An antibody Fv against an acidic helix of MoaD

A glutamine stands between an aspartate and a glutamate on a largely acidic helix of MoaD, a molybdopterin synthase subunit from Halanaerobium. This protein is the target, and the binder is an antibody Fv. Every structure and outcome here is computed, and none is measured in an experiment.

Target sequence: MALKVKFYSLFRINLKSSGTEYELDNEITIAELIEKLDQEYDGYFTQKLLEEDRSISAGAIILVNGHNVLHLDQLETKISNQDIVTLFPPSAGG

Starting design: VH: EVQLVQSGAEVKKPGSSVKVSCKASGYTFTDYYISWVRQAPGQGLEWMGEIDTEDGTAYYAQKFQGRVTITADESTSTAYMELSSLRSEDTAVYYCARRPDINTGLDYWGQGTLVTVSS VL: NFMLTQPHSVSESPGKTVTISCTRSSGNIGVYDIQWYQQRPGSAPTTVIYRTSNRPSGVPDRFSGSIDSSSNSASLTISGLKTEDEADYYCQSFSYILAVMVFGGGTKLTVL

The two are predicted to dock like this:
Amino acid sequence: MALKVKFYSLFRINLKSSGTEYELDNEITIAELIEKLDQEYDGYFTQKLLEEDRSISAGAIILVNGHNVLHLDQLETKISNQDIVTLFPPSAGG
Amino acid sequence: EVQLVQSGAEVKKPGSSVKVSCKASGYTFTDYYISWVRQAPGQGLEWMGEIDTEDGTAYYAQKFQGRVTITADESTSTAYMELSSLRSEDTAVYYCARRPDINTGLDYWGQGTLVTVSS
Amino acid sequence: NFMLTQPHSVSESPGKTVTISCTRSSGNIGVYDIQWYQQRPGSAPTTVIYRTSNRPSGVPDRFSGSIDSSSNSASLTISGLKTEDEADYYCQSFSYILAVMVFGGGTKLTVL
């Protein structure tokens, strides 16, 4: 009964982790998930996933149950326990 | 032991600037942010901004927009906060404090520097 | 941005328990780590709780921190209250997305 967060690509490598889990008291947004991850990983997820104007960075991919949030409500997409969020940072190419 | 030692008290006139120093010792300077927090007499704590001492990037509270500059000198393990266009309401004790890069709180604080702004 | 609201003052007798609240104005408080600082007159603040419920070395276990999601608030609880606990207490949160640190307004604890 937890929100599952999966780390892929450079997230998995650099954090030496395939993901984490949270037992949420309430439904939260993707923005709130990024902030929750930042508290644990020293702002790393904001750094990799967001631009200064707080839009999702080009090349970053955020999936909720396999669906890209760009086709949902983006950072306002709501998530709860039993959802699976998958995070891909932008590639190093650039 | 971790220490943050600040420069001494200052008396300033309105319209001038003040630059407070914060010398760190007892730890690796570039592993921690340095935050600046002020406290007017009888008032609460007010965050002014912080600096990433590794790359020199500073972040500022909106209230101090354009008046505060936070810098760090890695070679001397010293952070600086400069506040310009001083007003009487800037009279406060100014603290530096360090923030570990692995959490969101301030674990060690300087002794504070009283800045008095009077005509 | 957001605000953290604390009561202006609380008081309680030695040996009793006091709770100081910290209510977040927007955003889910359970998303953030919450710190608590103690400040005695003339001194710099010191940490009594970090990351919501953890005590630094040297802080007595009668200090505890918690979150209440239903009221969107954090609490500092001091049991077995001692006269030395008389101080100002501040909660604090940090938003990485907004790049801001926010303190609560502070609570004066009086031990009668």
């Amino acid at each position: 009964m937890a929100l599952k967060v999966k780390f892929y690509s450079l997230f998995r490598i650099n954090l030496k982790s395939s993901g984490t889990e949270y037992e949420l008291d309430n439904e939260i947004t993707i923005a709130e998930l990024i902030e929750k991850l930042d508290q644990e990983y020293d702002g790393y997820f904001t750094q990799k996933l967001l631009e200064e104007d707080r839009s999702i960075s080009a090349g970053a991919i955020i999936l909720v149950n396999g669906h890209n949030v760009l086709h949902l409500d983006q950072l306002e997409t709501k998530i709860s326990n039993q959802d699976i969020v998958t995070l891909f940072p932008p590639s190093a190419g650039g | 032991e971790v220490q943050l030692v600040q420069s001494g008290a200052e008396v300033k006139k309105p319209g001038s600037s003040v630059k407070v120093s914060c010398k760190a010792s007892g730890y690796t300077f570039t592993d921690y942010y340095i935050s600046w927090v002020r406290q007017a007499p009888g008032q609460g704590l007010e965050w002014m901004g912080e600096i990433d001492t590794e790359d020199g990037t500073a972040y500022y509270a909106q209230k101090f927009q354009g008046r505060v500059t936070i810098t760090a000198d890695e070679s001397t393990s010293t952070a600086y906060m400069e506040l310009s266009s001083l007003r009487s309401e800037d009279t406060a004790v100014y603290y530096c404090a360090r923030r570990p890069d692995i959490n969101t709180g301030l674990d060690y604080w300087g002794q504070g520097t009283l800045v008095t702004v009077s005509s | 941005n957001f605000m953290l609201t604390q009561p202006h003052s609380v008081s309680e007798s030695p040996g009793k328990t006091v709770t100081i609240s910290c209510t977040r104005s927007s955003g889910n408080i359970g998303v953030y780590d919450i710190q608590w600082y103690q400040q005695r007159p003339g001194s710099a603040p010191t940490t009594v709780i970090y990351r919501t419920s953890n005590r630094p070395s040297g802080v007595p276990d009668r200090f505890s921190g918690s979150i209440d999601s239903s009221s969107n608030s954090a609490s500092l609880t001091i049991s077995g209250l001692k006269t030395e606990d008389e101080a100002d207490y501040y909660c604090q949160s940090f938003s990485y997305i907004l790049a801001v640190m926010v303190f609560g307004g502070g609570t004066k604890l009086t031990v009668l």

Binder residues carry the prefix H: or L: for the heavy or light chain, and target residues carry none. Numbering runs sequentially along each chain.

The glutamine is Gln39, and in the starting design it forms backbone hydrogen bonds with L:Asp33 in CDR-L1 and L:Phe94 in CDR-L3. One helical turn away, the same two loops surround Glu35, while CDR-H3 meets Asp42 just beyond the helix. Each mutant is made from the running best, initially the starting design, and compared with it.

With L:N28S in CDR-L1, the prediction is that the running best remains by far the better binder. L:Asn28 has a backbone hydrogen bond with Glu32, whereas the serine mutant cannot be placed reliably on the target. Serine has the same backbone atoms, so the asparagine side chain may help to position the loop.

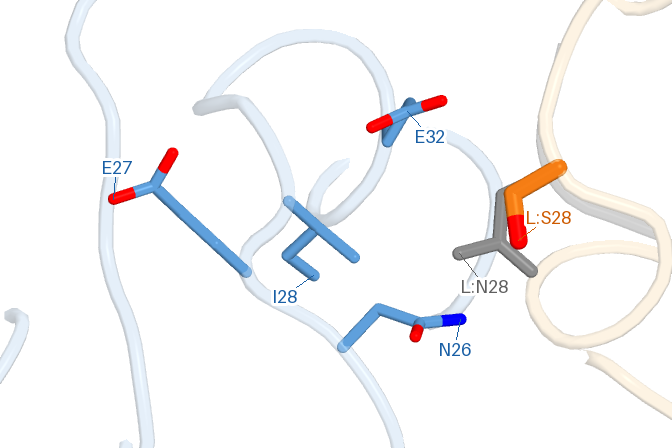
L:N28S overlaid on the earlier pose, with the old side chain gray, the new one orange, and target Asn26, Glu27, Ile28 and Glu32 blue. Only one of the repeated predictions is pictured each time, with dashes for its possible hydrogen bonds; a bond that most other predictions lack is treated as absent in the text.

The modelled interaction of the L:D33T mutant loses a great deal of strength against the running best. The aspartate has its backbone bond with Gln39, but threonine yields no dependable complex. A side chain that branches close to the backbone may suit this position poorly.

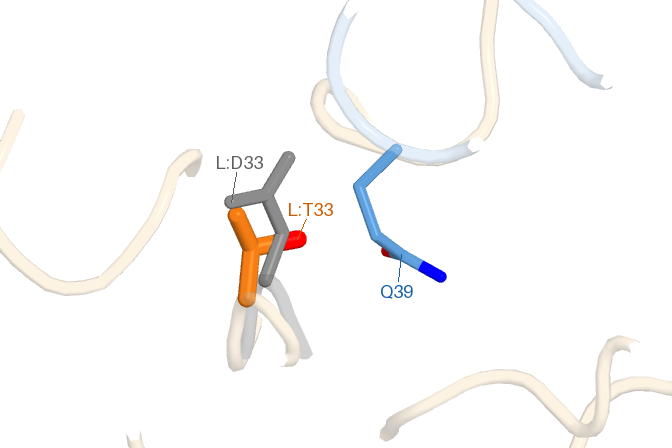
L:D33T superimposed on the earlier pose beside target Gln39.

Next comes L:F94M, a predicted improvement on the running best. Both residues make the backbone hydrogen bond with Gln39, so the contacts do not explain the gain. Flexible methionine may simply settle better within the binder. The mutation is carried forward.

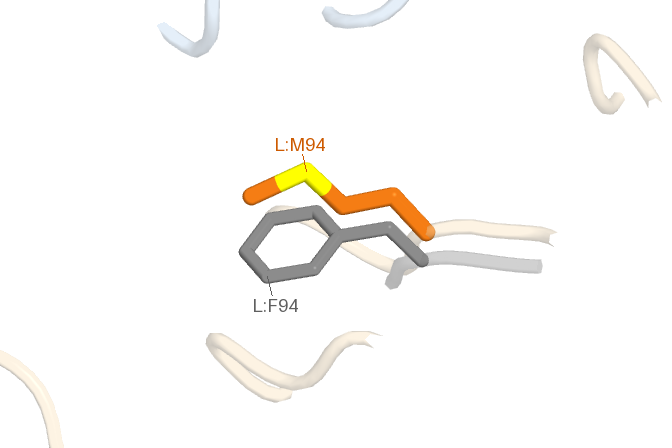
L:F94M, with no target residue near enough to be drawn.

In CDR-L2, L:R51Y renders the binder far less sticky toward the target in the model. L:Arg51 only grazes Glu40, yet with tyrosine no convincing binding arrangement emerges. With so little contact to lose, the likelier difficulty is accommodating the rigid ring.

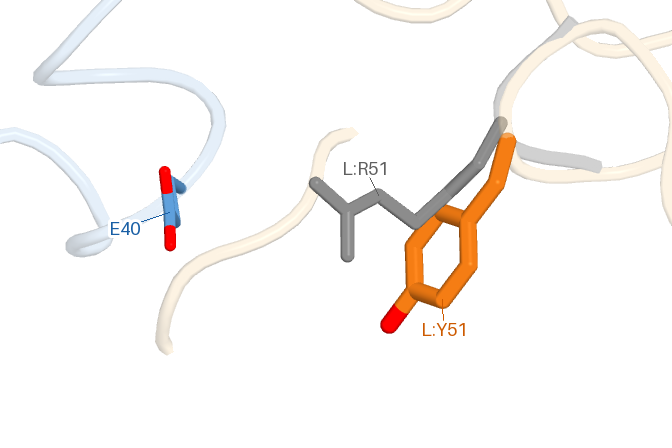
L:R51Y overlaid on the earlier pose near target Glu40.

For L:N28G, the forecast is a severe impairment. The position of the binder becomes uncertain, and with it the backbone bond to Glu32. Glycine allows a loop more freedom, and its failure alongside serine suggests again that the asparagine side chain matters.

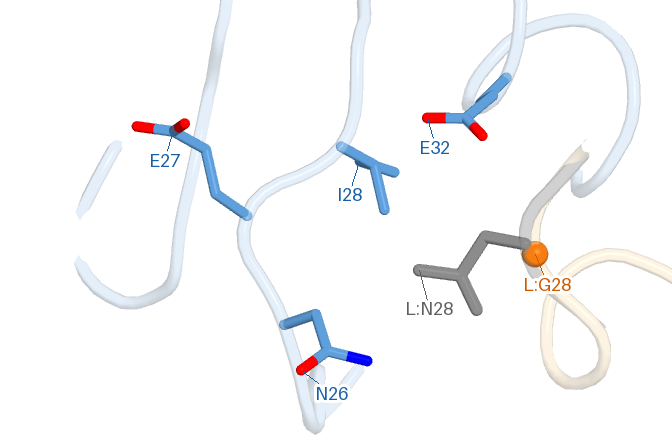
L:N28G set onto the earlier pose, with target Asn26, Glu27, Ile28 and Glu32.

Introduced into CDR-L3, L:S95L gives a predicted affinity that is badly compromised. L:Ser95 hydrogen-bonds to Glu35, while the leucine mutant has no well-defined placement. Leucine has no hydroxyl to offer a carboxylate, and its bulk may crowd the site.

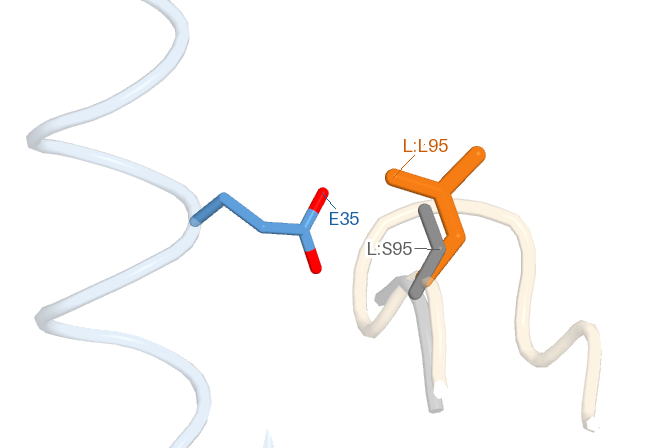
L:S95L superimposed on the earlier pose next to target Glu35.

If L:D33H and L:N54E go in together, the running best is expected to be outperformed. L:His33 keeps the backbone bond with Gln39, rests against that residue and hydrogen-bonds to Glu40, which also gains a salt bridge with L:Arg51. Neither L:Asn54 nor L:Glu54, in CDR-L2, makes lasting contact with the target. A polar ring plausibly suits the acidic surroundings better than a carboxylate, but the effects of the two mutations cannot be separated. Both are carried forward.

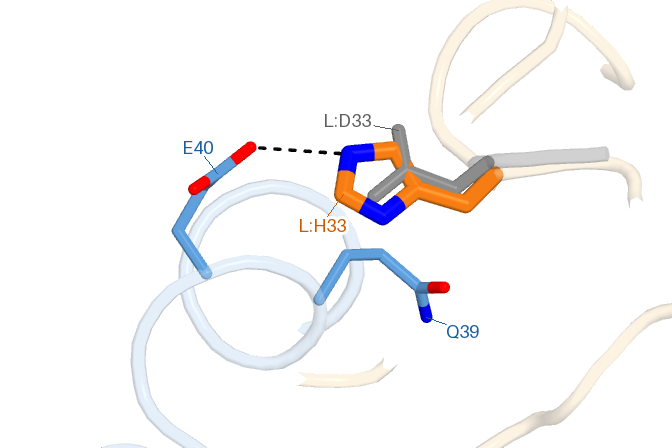
L:D33H with target Gln39 and Glu40.

The computed interaction of the L:Y32A mutant is far weaker than that of the running best. L:Tyr32, in CDR-L1, lies across Glu35 and Gln39, and trimming it to a methyl group leaves no reliable complex. The ring probably supplies a broad surface for the helix to rest on.

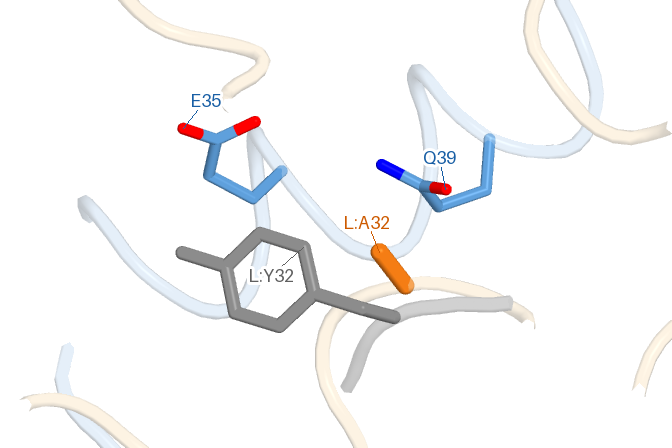
L:Y32A overlaid on the earlier pose with target Glu35 and Gln39.

At the same position, L:Y32R is a large predicted regression. The tyrosine's contacts with Glu35 and Gln39 again give way to an uncertain placement. Arginine complements the charge of the helix, but that apparently cannot replace the shape of an aromatic ring.

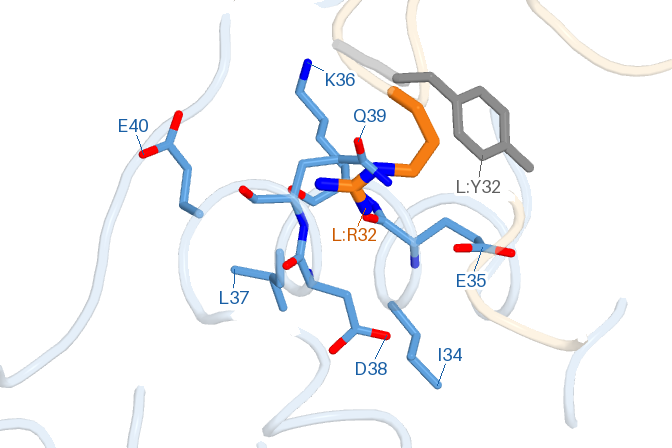
L:Y32R set onto the earlier pose beside target residues Ile34 through Glu40.

In CDR-H3, H:D101R makes the modelled binder stickier toward the target. H:Asp101 presses a negative charge against Asp42, whereas H:Arg101 forms a salt bridge with it. H:Thr104 also comes to rest on Gln39. In exchange, H:Arg99 loses its own bridge to Asp42, and L:Tyr96 loses its hydrogen bond to Asp42 and its packing with Gln39. Turning repulsion into attraction seems to outweigh these losses, and the mutation is carried forward.

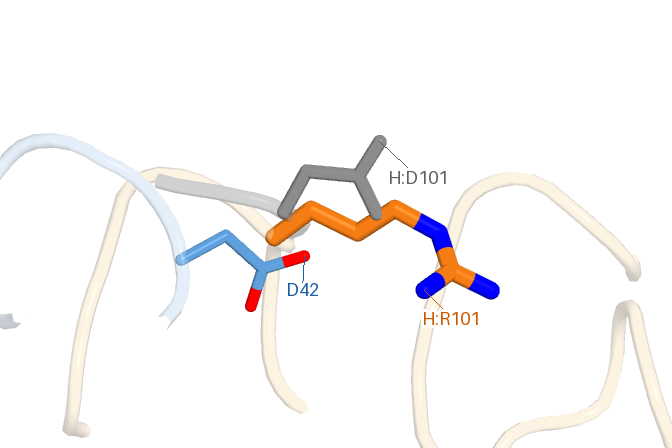
H:D101R with target Asp42.

For H:R101I together with L:Y32F, the computed verdict is an impairment. H:Ile101 merely brushes Asp42 where arginine made a salt bridge, although H:Arg99 and L:Tyr96 recover their earlier contacts. L:Phe32 still lies against Glu35 and Gln39. The missing arginine is the more obvious suspect, but a cost from removing the tyrosine hydroxyl cannot be excluded.

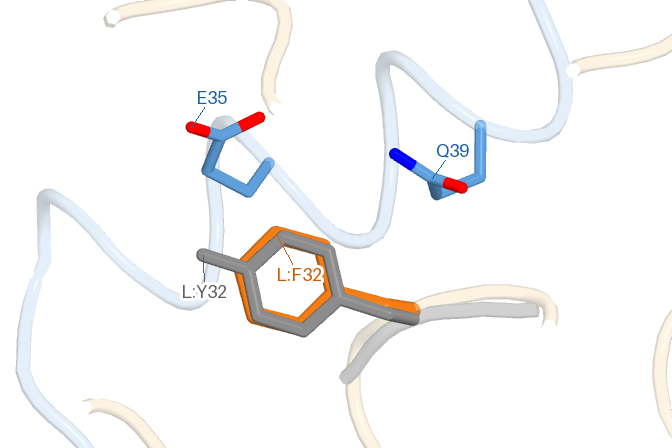
L:Y32F with target Glu35 and Gln39.

Placed in CDR-L1, L:V31Y gives an expected affinity that is sharply reduced. Valine nestles against Glu32 and Lys36, while tyrosine meets Ile28 and Lys36. The backbone bonds of L:Asn28 with Glu32 and L:Gly30 with Lys36 disappear, as does the contact of H:Thr104 with Gln39. The larger side chain probably levers the loop away from the helix.

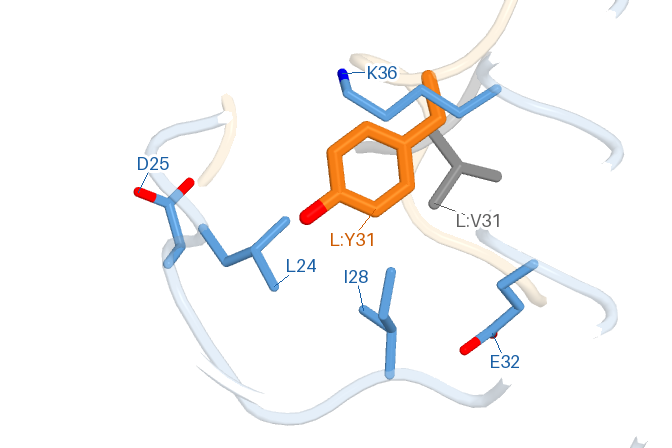
L:V31Y among target Leu24, Asp25, Ile28, Glu32 and Lys36.

If L:R51S is made, the running best is predicted to be roughly matched. The salt bridge with Glu40 goes and serine makes no persistent target contact, while L:Tyr96 regains its packing with Gln39. The bridge thus appears dispensable, which fits the idea that L:R51Y suffers from its ring, although that mutant has a different background. The running best keeps its arginine.

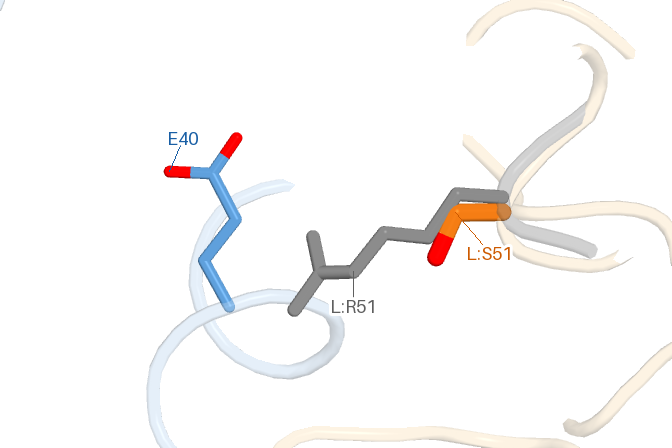
L:R51S with target Glu40.

The interaction made by the L:S95K mutant loses much of its predicted strength. Despite its positive charge, lysine scarcely meets Glu35, where serine had a hydrogen bond. L:Asn28 loses its backbone bond with Glu32, L:Tyr32 its packing with Gln39, and L:Ile97 its packing with Ala31. Added contacts of H:Arg101 with Asp42, H:Thr104 with Gln39 and L:His33 with Glu40 do not compensate. As with leucine, the side chain is probably too large.

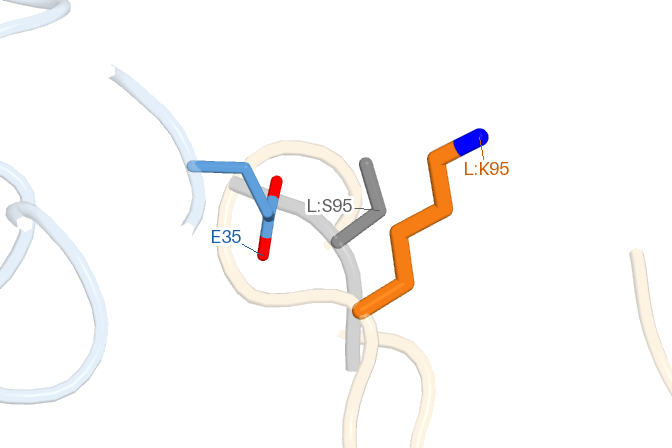
L:S95K with target Glu35.

The L:H33Y mutant shows essentially no predicted change from the running best. Tyrosine keeps both the backbone bond and the packing with Gln39, and it leans on Glu40 where histidine hydrogen-bonded. L:Arg51 loses its bridge to Glu40, and L:Tyr96 gains contact with Gln39. Either ring seems to serve, and histidine stays.

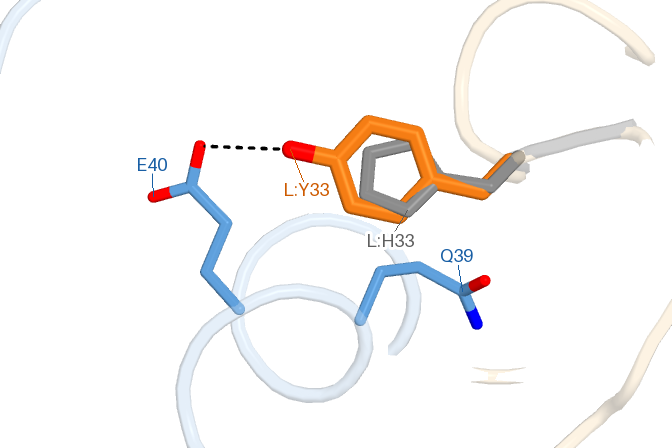
L:H33Y with target Gln39 and Glu40.

The best design overall carries L:F94M, L:D33H, L:N54E and H:D101R. It is predicted to bind far better than the starting design, and its interface is modelled with confidence.

Final design: VH: EVQLVQSGAEVKKPGSSVKVSCKASGYTFTDYYISWVRQAPGQGLEWMGEIDTEDGTAYYAQKFQGRVTITADESTSTAYMELSSLRSEDTAVYYCARRPRINTGLDYWGQGTLVTVSS VL: NFMLTQPHSVSESPGKTVTISCTRSSGNIGVYHIQWYQQRPGSAPTTVIYRTSERPSGVPDRFSGSIDSSSNSASLTISGLKTEDEADYYCQSMSYILAVMVFGGGTKLTVL

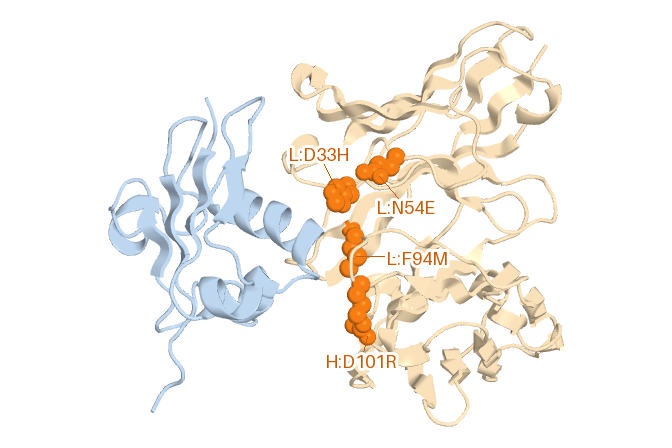
The whole final complex, with the target pale blue, the binder pale orange and the side chains that differ from the start as orange spheres.

Against this target, the predictions favor light-chain loops that fit the helix closely enough for backbone hydrogen bonds with Glu32, Glu35, Lys36 and Gln39. In CDR-L1 they favor the amide of L:Asn28, the compact L:Val31, the aromatic L:Tyr32 and a ring beside Gln39 and Glu40, either L:His33 or L:Tyr33. In CDR-L3 they favor the flexible L:Met94 and the small hydroxyl side chain of L:Ser95 facing Glu35. L:Tyr96 and L:Ile97 spread the interface to Asp38, Leu50 and Arg54, although no mutant tests them.

Positive charge is favored at a particular spot, where H:Arg101 replaces an acid facing Asp42, while the salt bridge from L:Arg51 to Glu40 appears optional. The predictions argue against shrinking L:Asn28, enlarging L:Val31 or L:Ser95, removing the ring of L:Tyr32, and introducing L:Thr33 or L:Tyr51. Even on so acidic a surface, they favor a basic side chain only where its shape also appears to fit.